# Minibinder variants against a glyoxalase-like protein

The target is a glyoxalase-like domain-containing protein from Geodermatophilaceae, possibly a single domain of it.

Target sequence: MSDVRASPILPVSDLDRALEHYAALGFLTSRWSEDYGFAAWRGLELHLSVHEGHDPLRTASAVFLHVPDPDAVHAQWSAAGIGRDLAPEDKPWHVREGAHIDDDGNLLRYGGPIASPS

Starting binder sequence: SIREKLEKDLKMYQHLYRFFQRYLDRAEGELEAAVNSGDENRAEIIREEISEVEDALEYKADVIEELKEALA

Here is the predicted structure of the unmutated complex.
Amino acid sequence: MSDVRASPILPVSDLDRALEHYAALGFLTSRWSEDYGFAAWRGLELHLSVHEGHDPLRTASAVFLHVPDPDAVHAQWSAAGIGRDLAPEDKPWHVREGAHIDDDGNLLRYGGPIASPS
Amino acid sequence: SIREKLEKDLKMYQHLYRFFQRYLDRAEGELEAAVNSGDENRAEIIREEISEVEDALEYKADVIEELKEALA
Repeated sequence: MSDVRASPILPVSDLDRALEHYAALGFLTSRWSEDYGFAAWRGLELHLSVHEGHDPLRTASAVFLHVPDPDAVHAQWSAAGIGRDLAPEDKPWHVREGAHIDDDGNLLRYGGPIASPS
Repeated sequence: SIREKLEKDLKMYQHLYRFFQRYLDRAEGELEAAVNSGDENRAEIIREEISEVEDALEYKADVIEELKEALA
């Protein structure tokens, strides 16, 4: 119900490979054209845009996803065995945060509340 | 041309609408399974997800209607 919405557009070098990557993470994917596609996950809408000459080692593309359970995200995404995963850690400001880096160098940070010990 | 850009945008949003409808259909099936197995925590997570997808569908329907009006 926000009036402002964002759909991150991530650069990729190979659309088929990128679509397969996000499908393995559990996204539903769809090809729009030879050089443009979509990935959806828990209401998130990503655009995947082919950039000729894209260099995964020089990109700074990133998003931060607010998630209720960062450990569940890590369990799901790391089980796919693709890209790189950084396991969630509790941060000093009461955020538990992990990350995924896809094969095109795009950084997907995700964070949520720290479970209170009881 | 402006018209050609609007027609391409309309086709893209119609594609996105159908794409998110597929997501919603899958999520509704997953909700049914969670409810039938008694997994209340998973069911609640899926209900929130469905709500977000339904909001996304409503937004896309609004954009589609605006594009159709611009092309009329």

All structures and binding changes here are computed, and none has been confirmed by measurement.

## 1. F20->W

With F20->W, predicted binding rises. In binder helix 1, F20 lies against target A40 and E45. Tryptophan keeps these contacts, reaches G43 and L44, and hydrogen-bonds to E45. The larger ring probably helps by covering more surface and offering an NH that phenylalanine lacks. This variant becomes the parent.

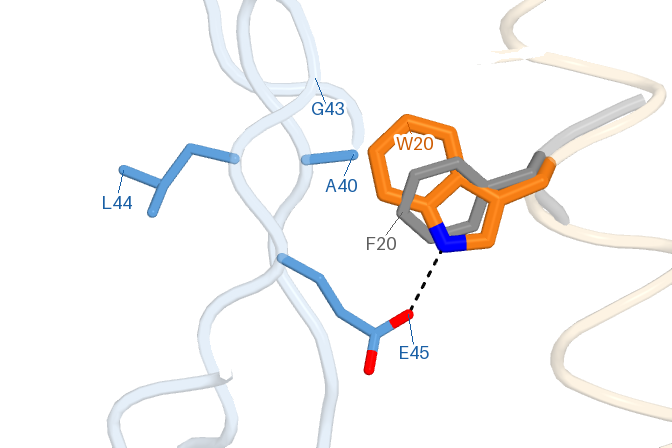
F20->W beside target A40, G43, L44 and E45, with the old side chain gray, the new one orange and target residues blue. Each close-up shows one of several predicted models, with close polar atoms joined by dashes; the description keeps to bonds found in a majority of the models.

## 2. I45->T

In the model, I45->T seems not to matter for binding. Binder I45, in helix 2, only grazes target R42, and the smaller, polar threonine makes no lasting contact. So marginal an interaction appears dispensable. The parent is unchanged.

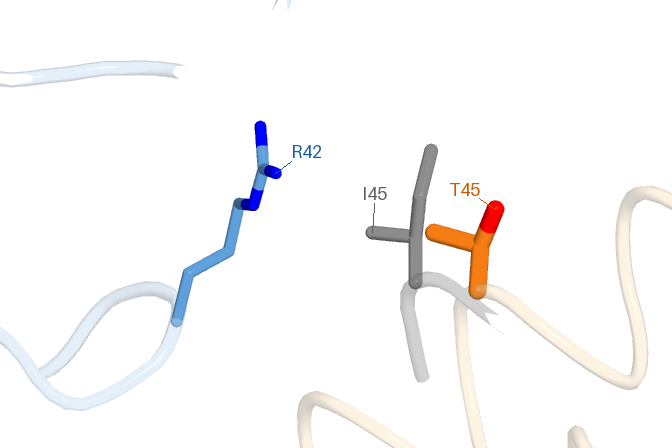
I45->T near target R42.

## 3. K11->R

The K11->R variant is predicted to be an equivalent binder. Lysine and arginine at this helix 1 position both just brush target W32, so the swap preserves the charge and adds no interaction. It is not kept.

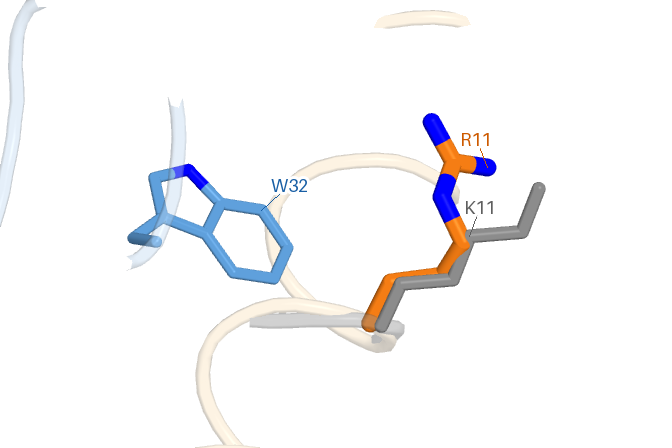
K11->R near target W32.

## 4. H15->W

Predicted binding drops with H15->W. In helix 1, either side chain hydrogen-bonds to target S30 and rests against W32 and F38. Elsewhere, binder L16 gains contact with target E45, while binder R22 loses target L28. The bulkier ring may shift how the helix sits, although its own contacts do not explain the loss. H15 stays.

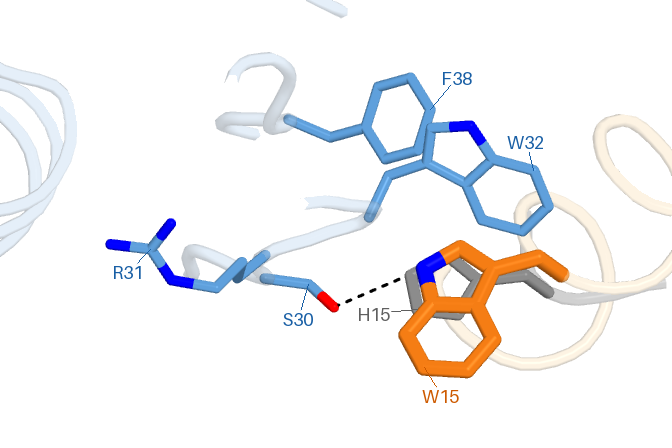
H15->W with target S30, R31, W32 and F38.

## 5. K60->H

K60->H seems to help binding in the model. The salt bridge from this helix 2 lysine to target E45 becomes a hydrogen bond from histidine, and binder L16 gains contact with E45. A shorter, less flexible partner may suit this glutamate, which also bonds to binder W20. The new parent carries F20->W + K60->H.

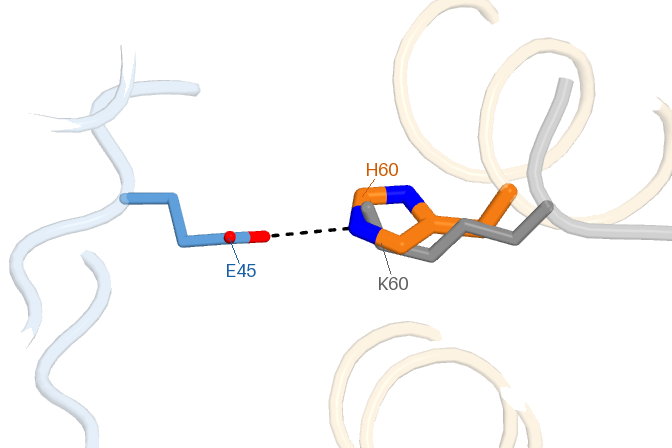
K60->H beside target E45.

## 6. A27->Y

The A27->Y variant is predicted to be a greatly impaired binder. Binder A27, in helix 1, has no persistent target contact. Tyrosine just reaches target R42, and binder E49 gains a salt bridge to that arginine. These contacts do not account for the loss, though the large ring might crowd the binder's own helices. The mutation is dropped.

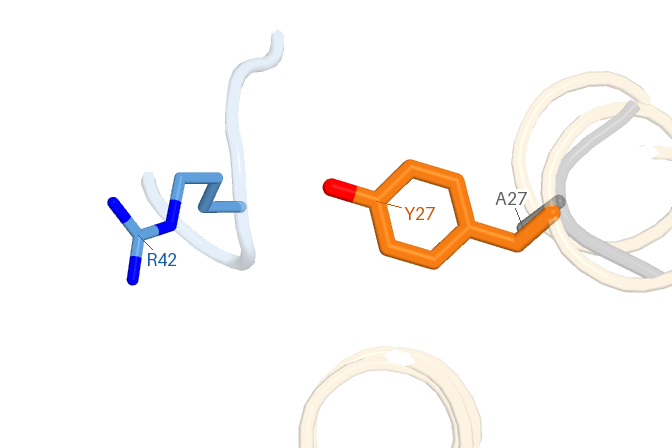
A27->Y near target R42.

## 7. K11->V + L16->W

Predicted binding falls sharply with K11->V + L16->W. In the parent's helix 1, K11 grazes target W32, and L16 sits against target F38 and E45. The variant cannot be placed reliably on the target, so its contacts are unknown. The more closely engaged position 16 is the likelier cause, but this pair cannot separate the effects. Neither mutation is kept.

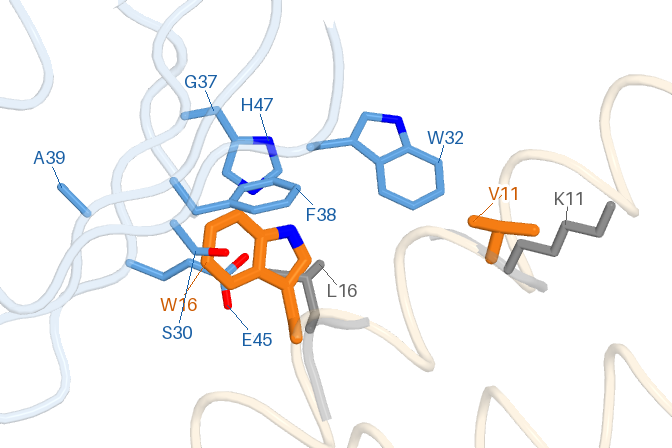
K11->V + L16->W laid onto the parent's pose, with target S30, W32, G37, F38, A39, E45 and H47.

## 8. I45->F + E58->M

Together, I45->F + E58->M seem not to matter for predicted binding. Both lie in binder helix 2. Phenylalanine turns a glancing contact with target R42 into real packing, while neither residue at position 58 engages the target steadily. The added contact with the arginine brings no evident benefit, and the parent stands.

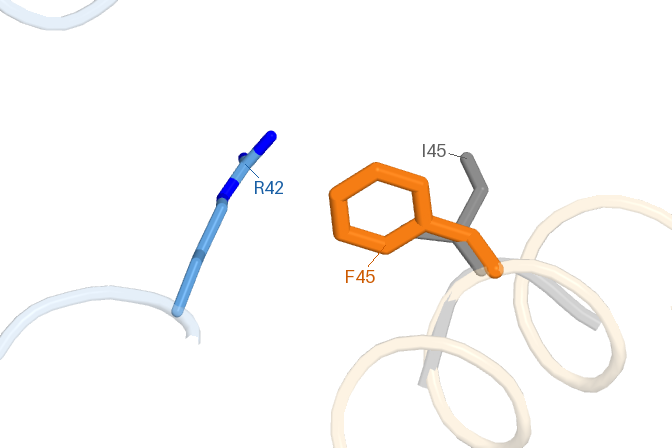
I45->F beside target R42.

## 9. Y59->N

The Y59->N variant is predicted to be an impaired binder. In helix 2, Y59 lies against R5, in a target loop. Asparagine still touches R5, but a small amide probably cannot replace the broad aromatic face that tyrosine offers an arginine. Y59 is retained.

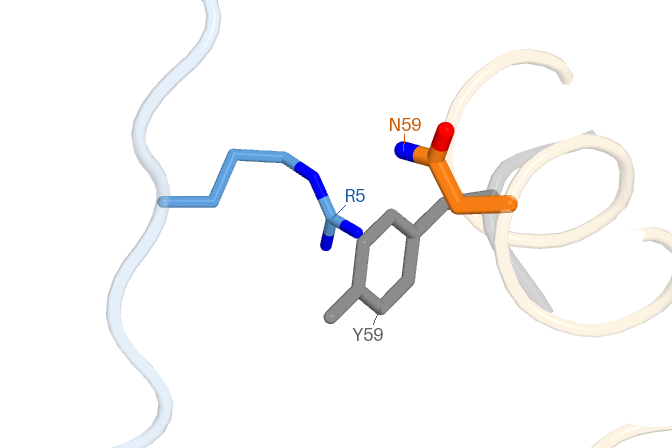
Y59->N beside target R5.

## 10. L16->W

With L16->W alone, predicted binding drops steeply. Tryptophan keeps leucine's contacts with target F38 and E45 and adds A40, while binder R26 gains a hydrogen bond to the backbone of target G26. Despite these additions, the ring seems to fit poorly against the target's strands. This mutation could by itself account for the loss in variant 7, and it is discarded.

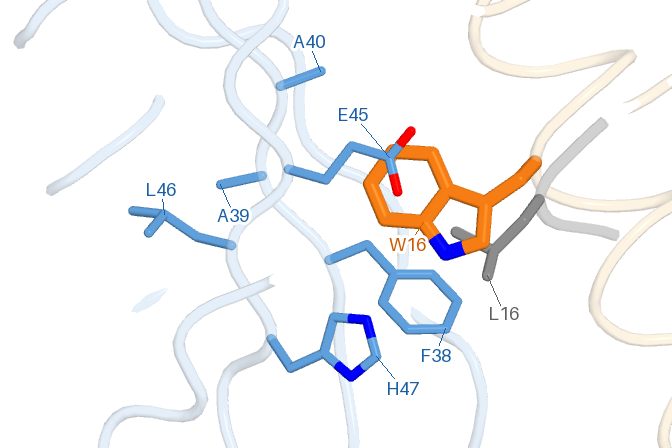
L16->W with target F38, A39, A40, E45, L46 and H47.

## 11. Y23->V

Y23->V appears to make little difference to predicted binding. This helix 1 tyrosine contacts target L28, A40 and W41 and hydrogen-bonds to the R42 backbone. Valine keeps only L28, while binder R26 gains a hydrogen bond to the target G26 backbone. That bond may compensate, or the tyrosine may contribute less than its reach suggests. The parent keeps Y23.

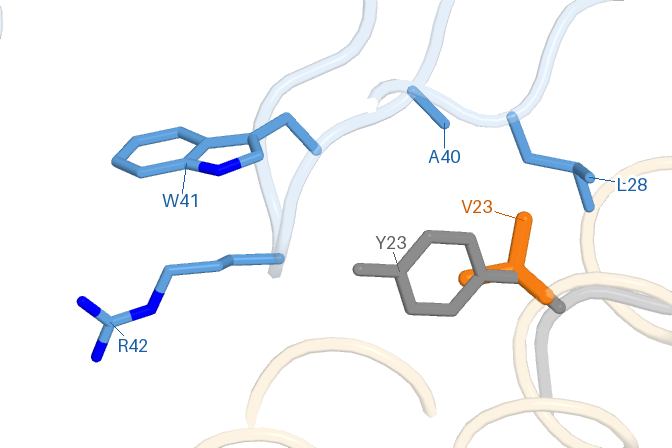
Y23->V with target L28, A40, W41 and R42.

## 12. L16->M

The L16->M variant is predicted to be a much weaker binder. Methionine still touches target F38 but loses E45. Since it is close to leucine in size, excess bulk cannot explain every loss here. The site more likely needs leucine's compact, branched shape, and L16 stays.

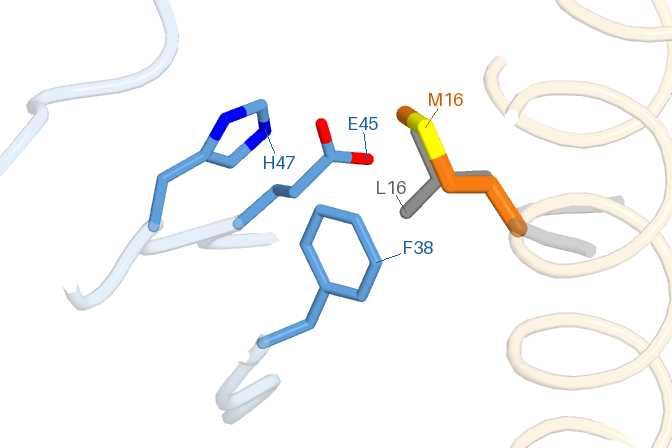
L16->M with target F38, E45 and H47.

## 13. E58->D

Predicted binding stays level with E58->D. Neither acid at this helix 2 position holds a target contact, so shortening the side chain while keeping its charge has little to disturb. The mutation is not carried forward.

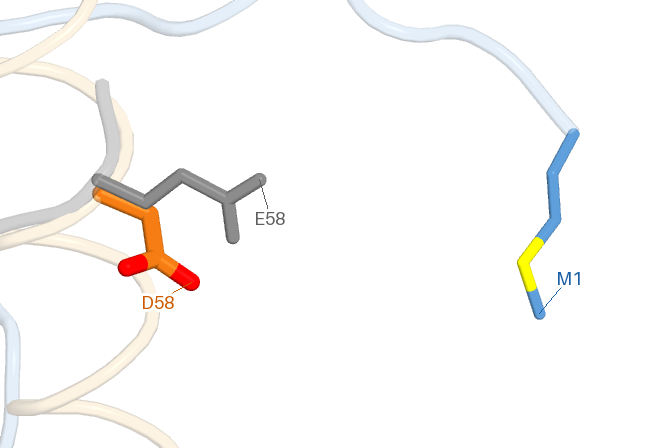
E58->D, with target M1 drawn.

## 14. R26->Y

R26->Y seems to hurt binding in the model. Binder R26, in helix 1, lightly touches target G26 and L28, whereas tyrosine holds no contact. Arginine's flexible reach may matter, since it hydrogen-bonds to the G26 backbone in variants 10 and 11. The parent is unchanged.

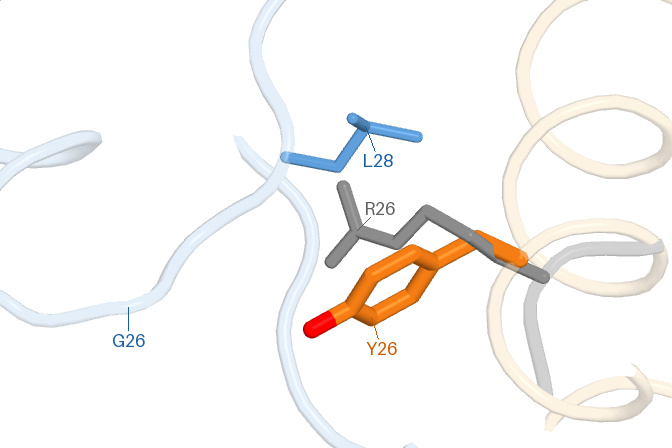
R26->Y near target G26 and L28.

## 15. M12->G

The M12->G variant is predicted to be a severely impaired binder. In helix 1, methionine lies across target W32 and F38, while glycine only skims W32. Removing the side chain probably uncovers this aromatic patch, and glycine may also destabilize the helix. M12 is retained.

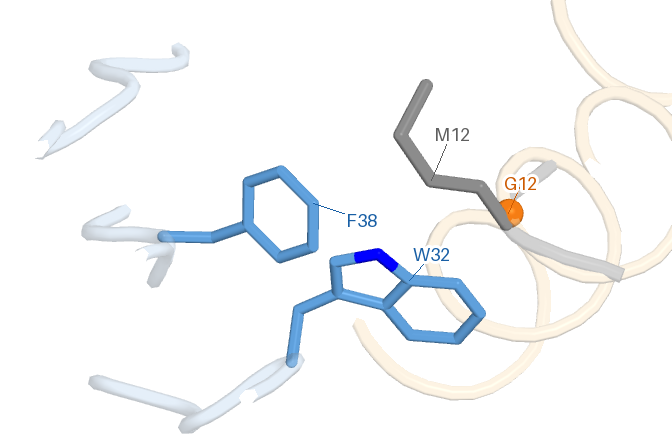
M12->G with target W32 and F38.

## 16. E49->R + E58->V

Predicted binding drops markedly with E49->R + E58->V, both in helix 2. Binder E49 rests against target R42, and arginine keeps that contact but brings positive charges close together. Position 58 remains without steady contact. Repulsion is the likelier cause, as earlier variants tolerate changes at 58, although neither mutation is tested alone. Both are dropped.

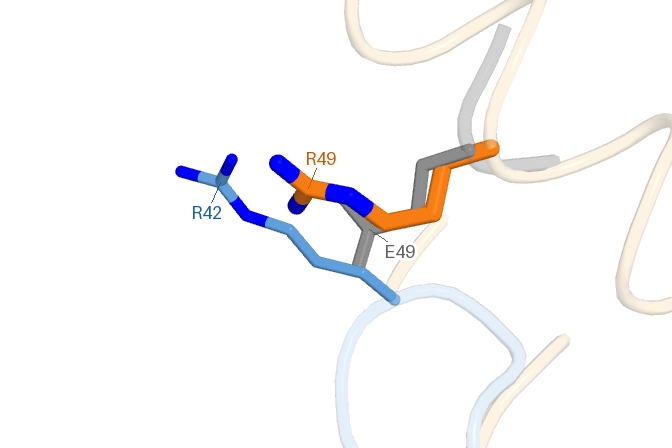
E49->R beside target R42.

## 17. L16->Y

In the model, L16->Y seems to hurt binding greatly. Tyrosine replaces the leucine that meets target F38 and E45, and no dependable binding pose emerges. Together with the tryptophan and methionine results, this suggests a site closely matched to leucine's shape. The parent stands.

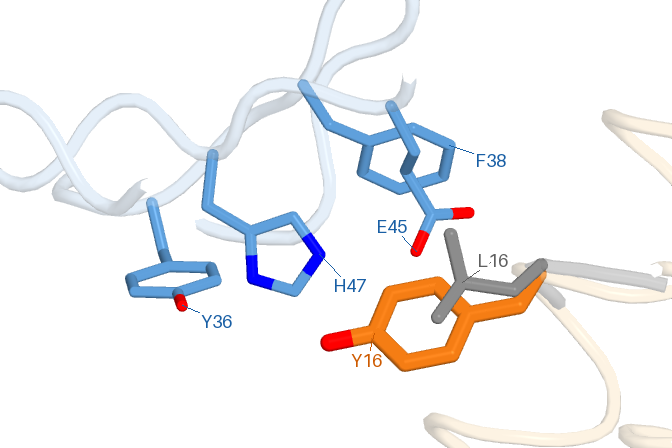
L16->Y with target Y36, F38, E45 and H47.

## 18. F19->L + E48->S

The F19->L + E48->S variant is predicted to be an improved binder. In helix 1, F19 spreads over target L28, T29, S30, F38, A39 and A40, whereas leucine touches only L28 and A40. Position 48, in helix 2, has no lasting target contact before or after. Leucine may let the helix settle more comfortably, or removing an acid may help indirectly, but neither mutation can be credited alone. Both are carried forward.

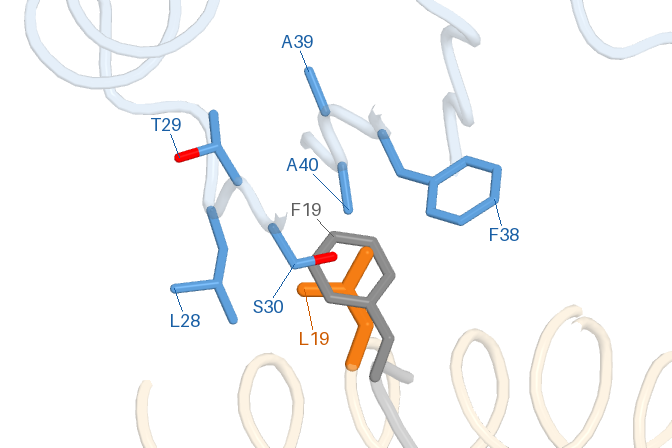
F19->L with target L28, T29, S30, F38, A39 and A40.

## Final design and target preferences

The best design carries F19->L + F20->W + E48->S + K60->H. It is predicted to bind far better than the starting binder, with a confidently modelled interface.

Final binder sequence: SIREKLEKDLKMYQHLYRLWQRYLDRAEGELEAAVNSGDENRAEIIRSEISEVEDALEYHADVIEELKEALA

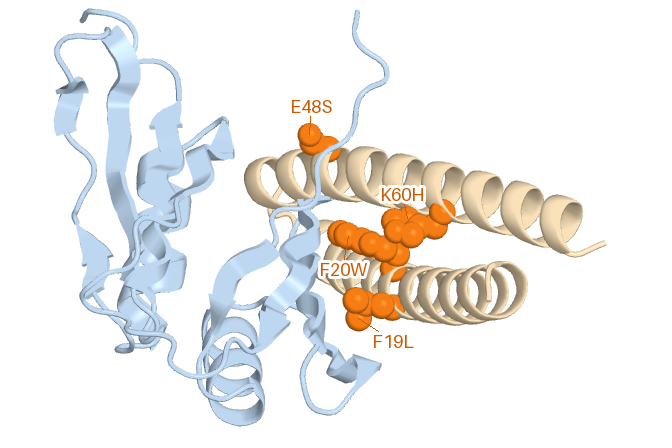
The final complex, with the target pale blue, the binder pale orange and side chains that differ from the start as orange spheres.

The predictions favor a helix 1 fitted closely to the target's strands. Binder position 12 needs a hydrophobic side chain, here methionine, over target W32 and F38. Histidine suits position 15 beside target S30, and leucine is strongly preferred at 16 against F38 and E45. Leucine at 19, over target L28 and A40, is favored in combination with binder S48. Position 20 benefits from tryptophan, which combines broad packing with a hydrogen bond to target E45.

Around this core, the predictions favor binder H60 as another partner for target E45, an aromatic Y59 against target R5, binder R26 near target G26, and binder E49 beside target R42. Binder positions 11, 23, 45 and 58 tolerate at least some substitutions, without predicted gain.

The changes to avoid are glycine at binder position 12, bulky rings at 15, 16 and 27, methionine at 16, tyrosine at 26, asparagine at 59 and, probably, a positive charge at 49. Additional contacts do not reliably improve predicted binding to this target, and side-chain fit appears to matter more.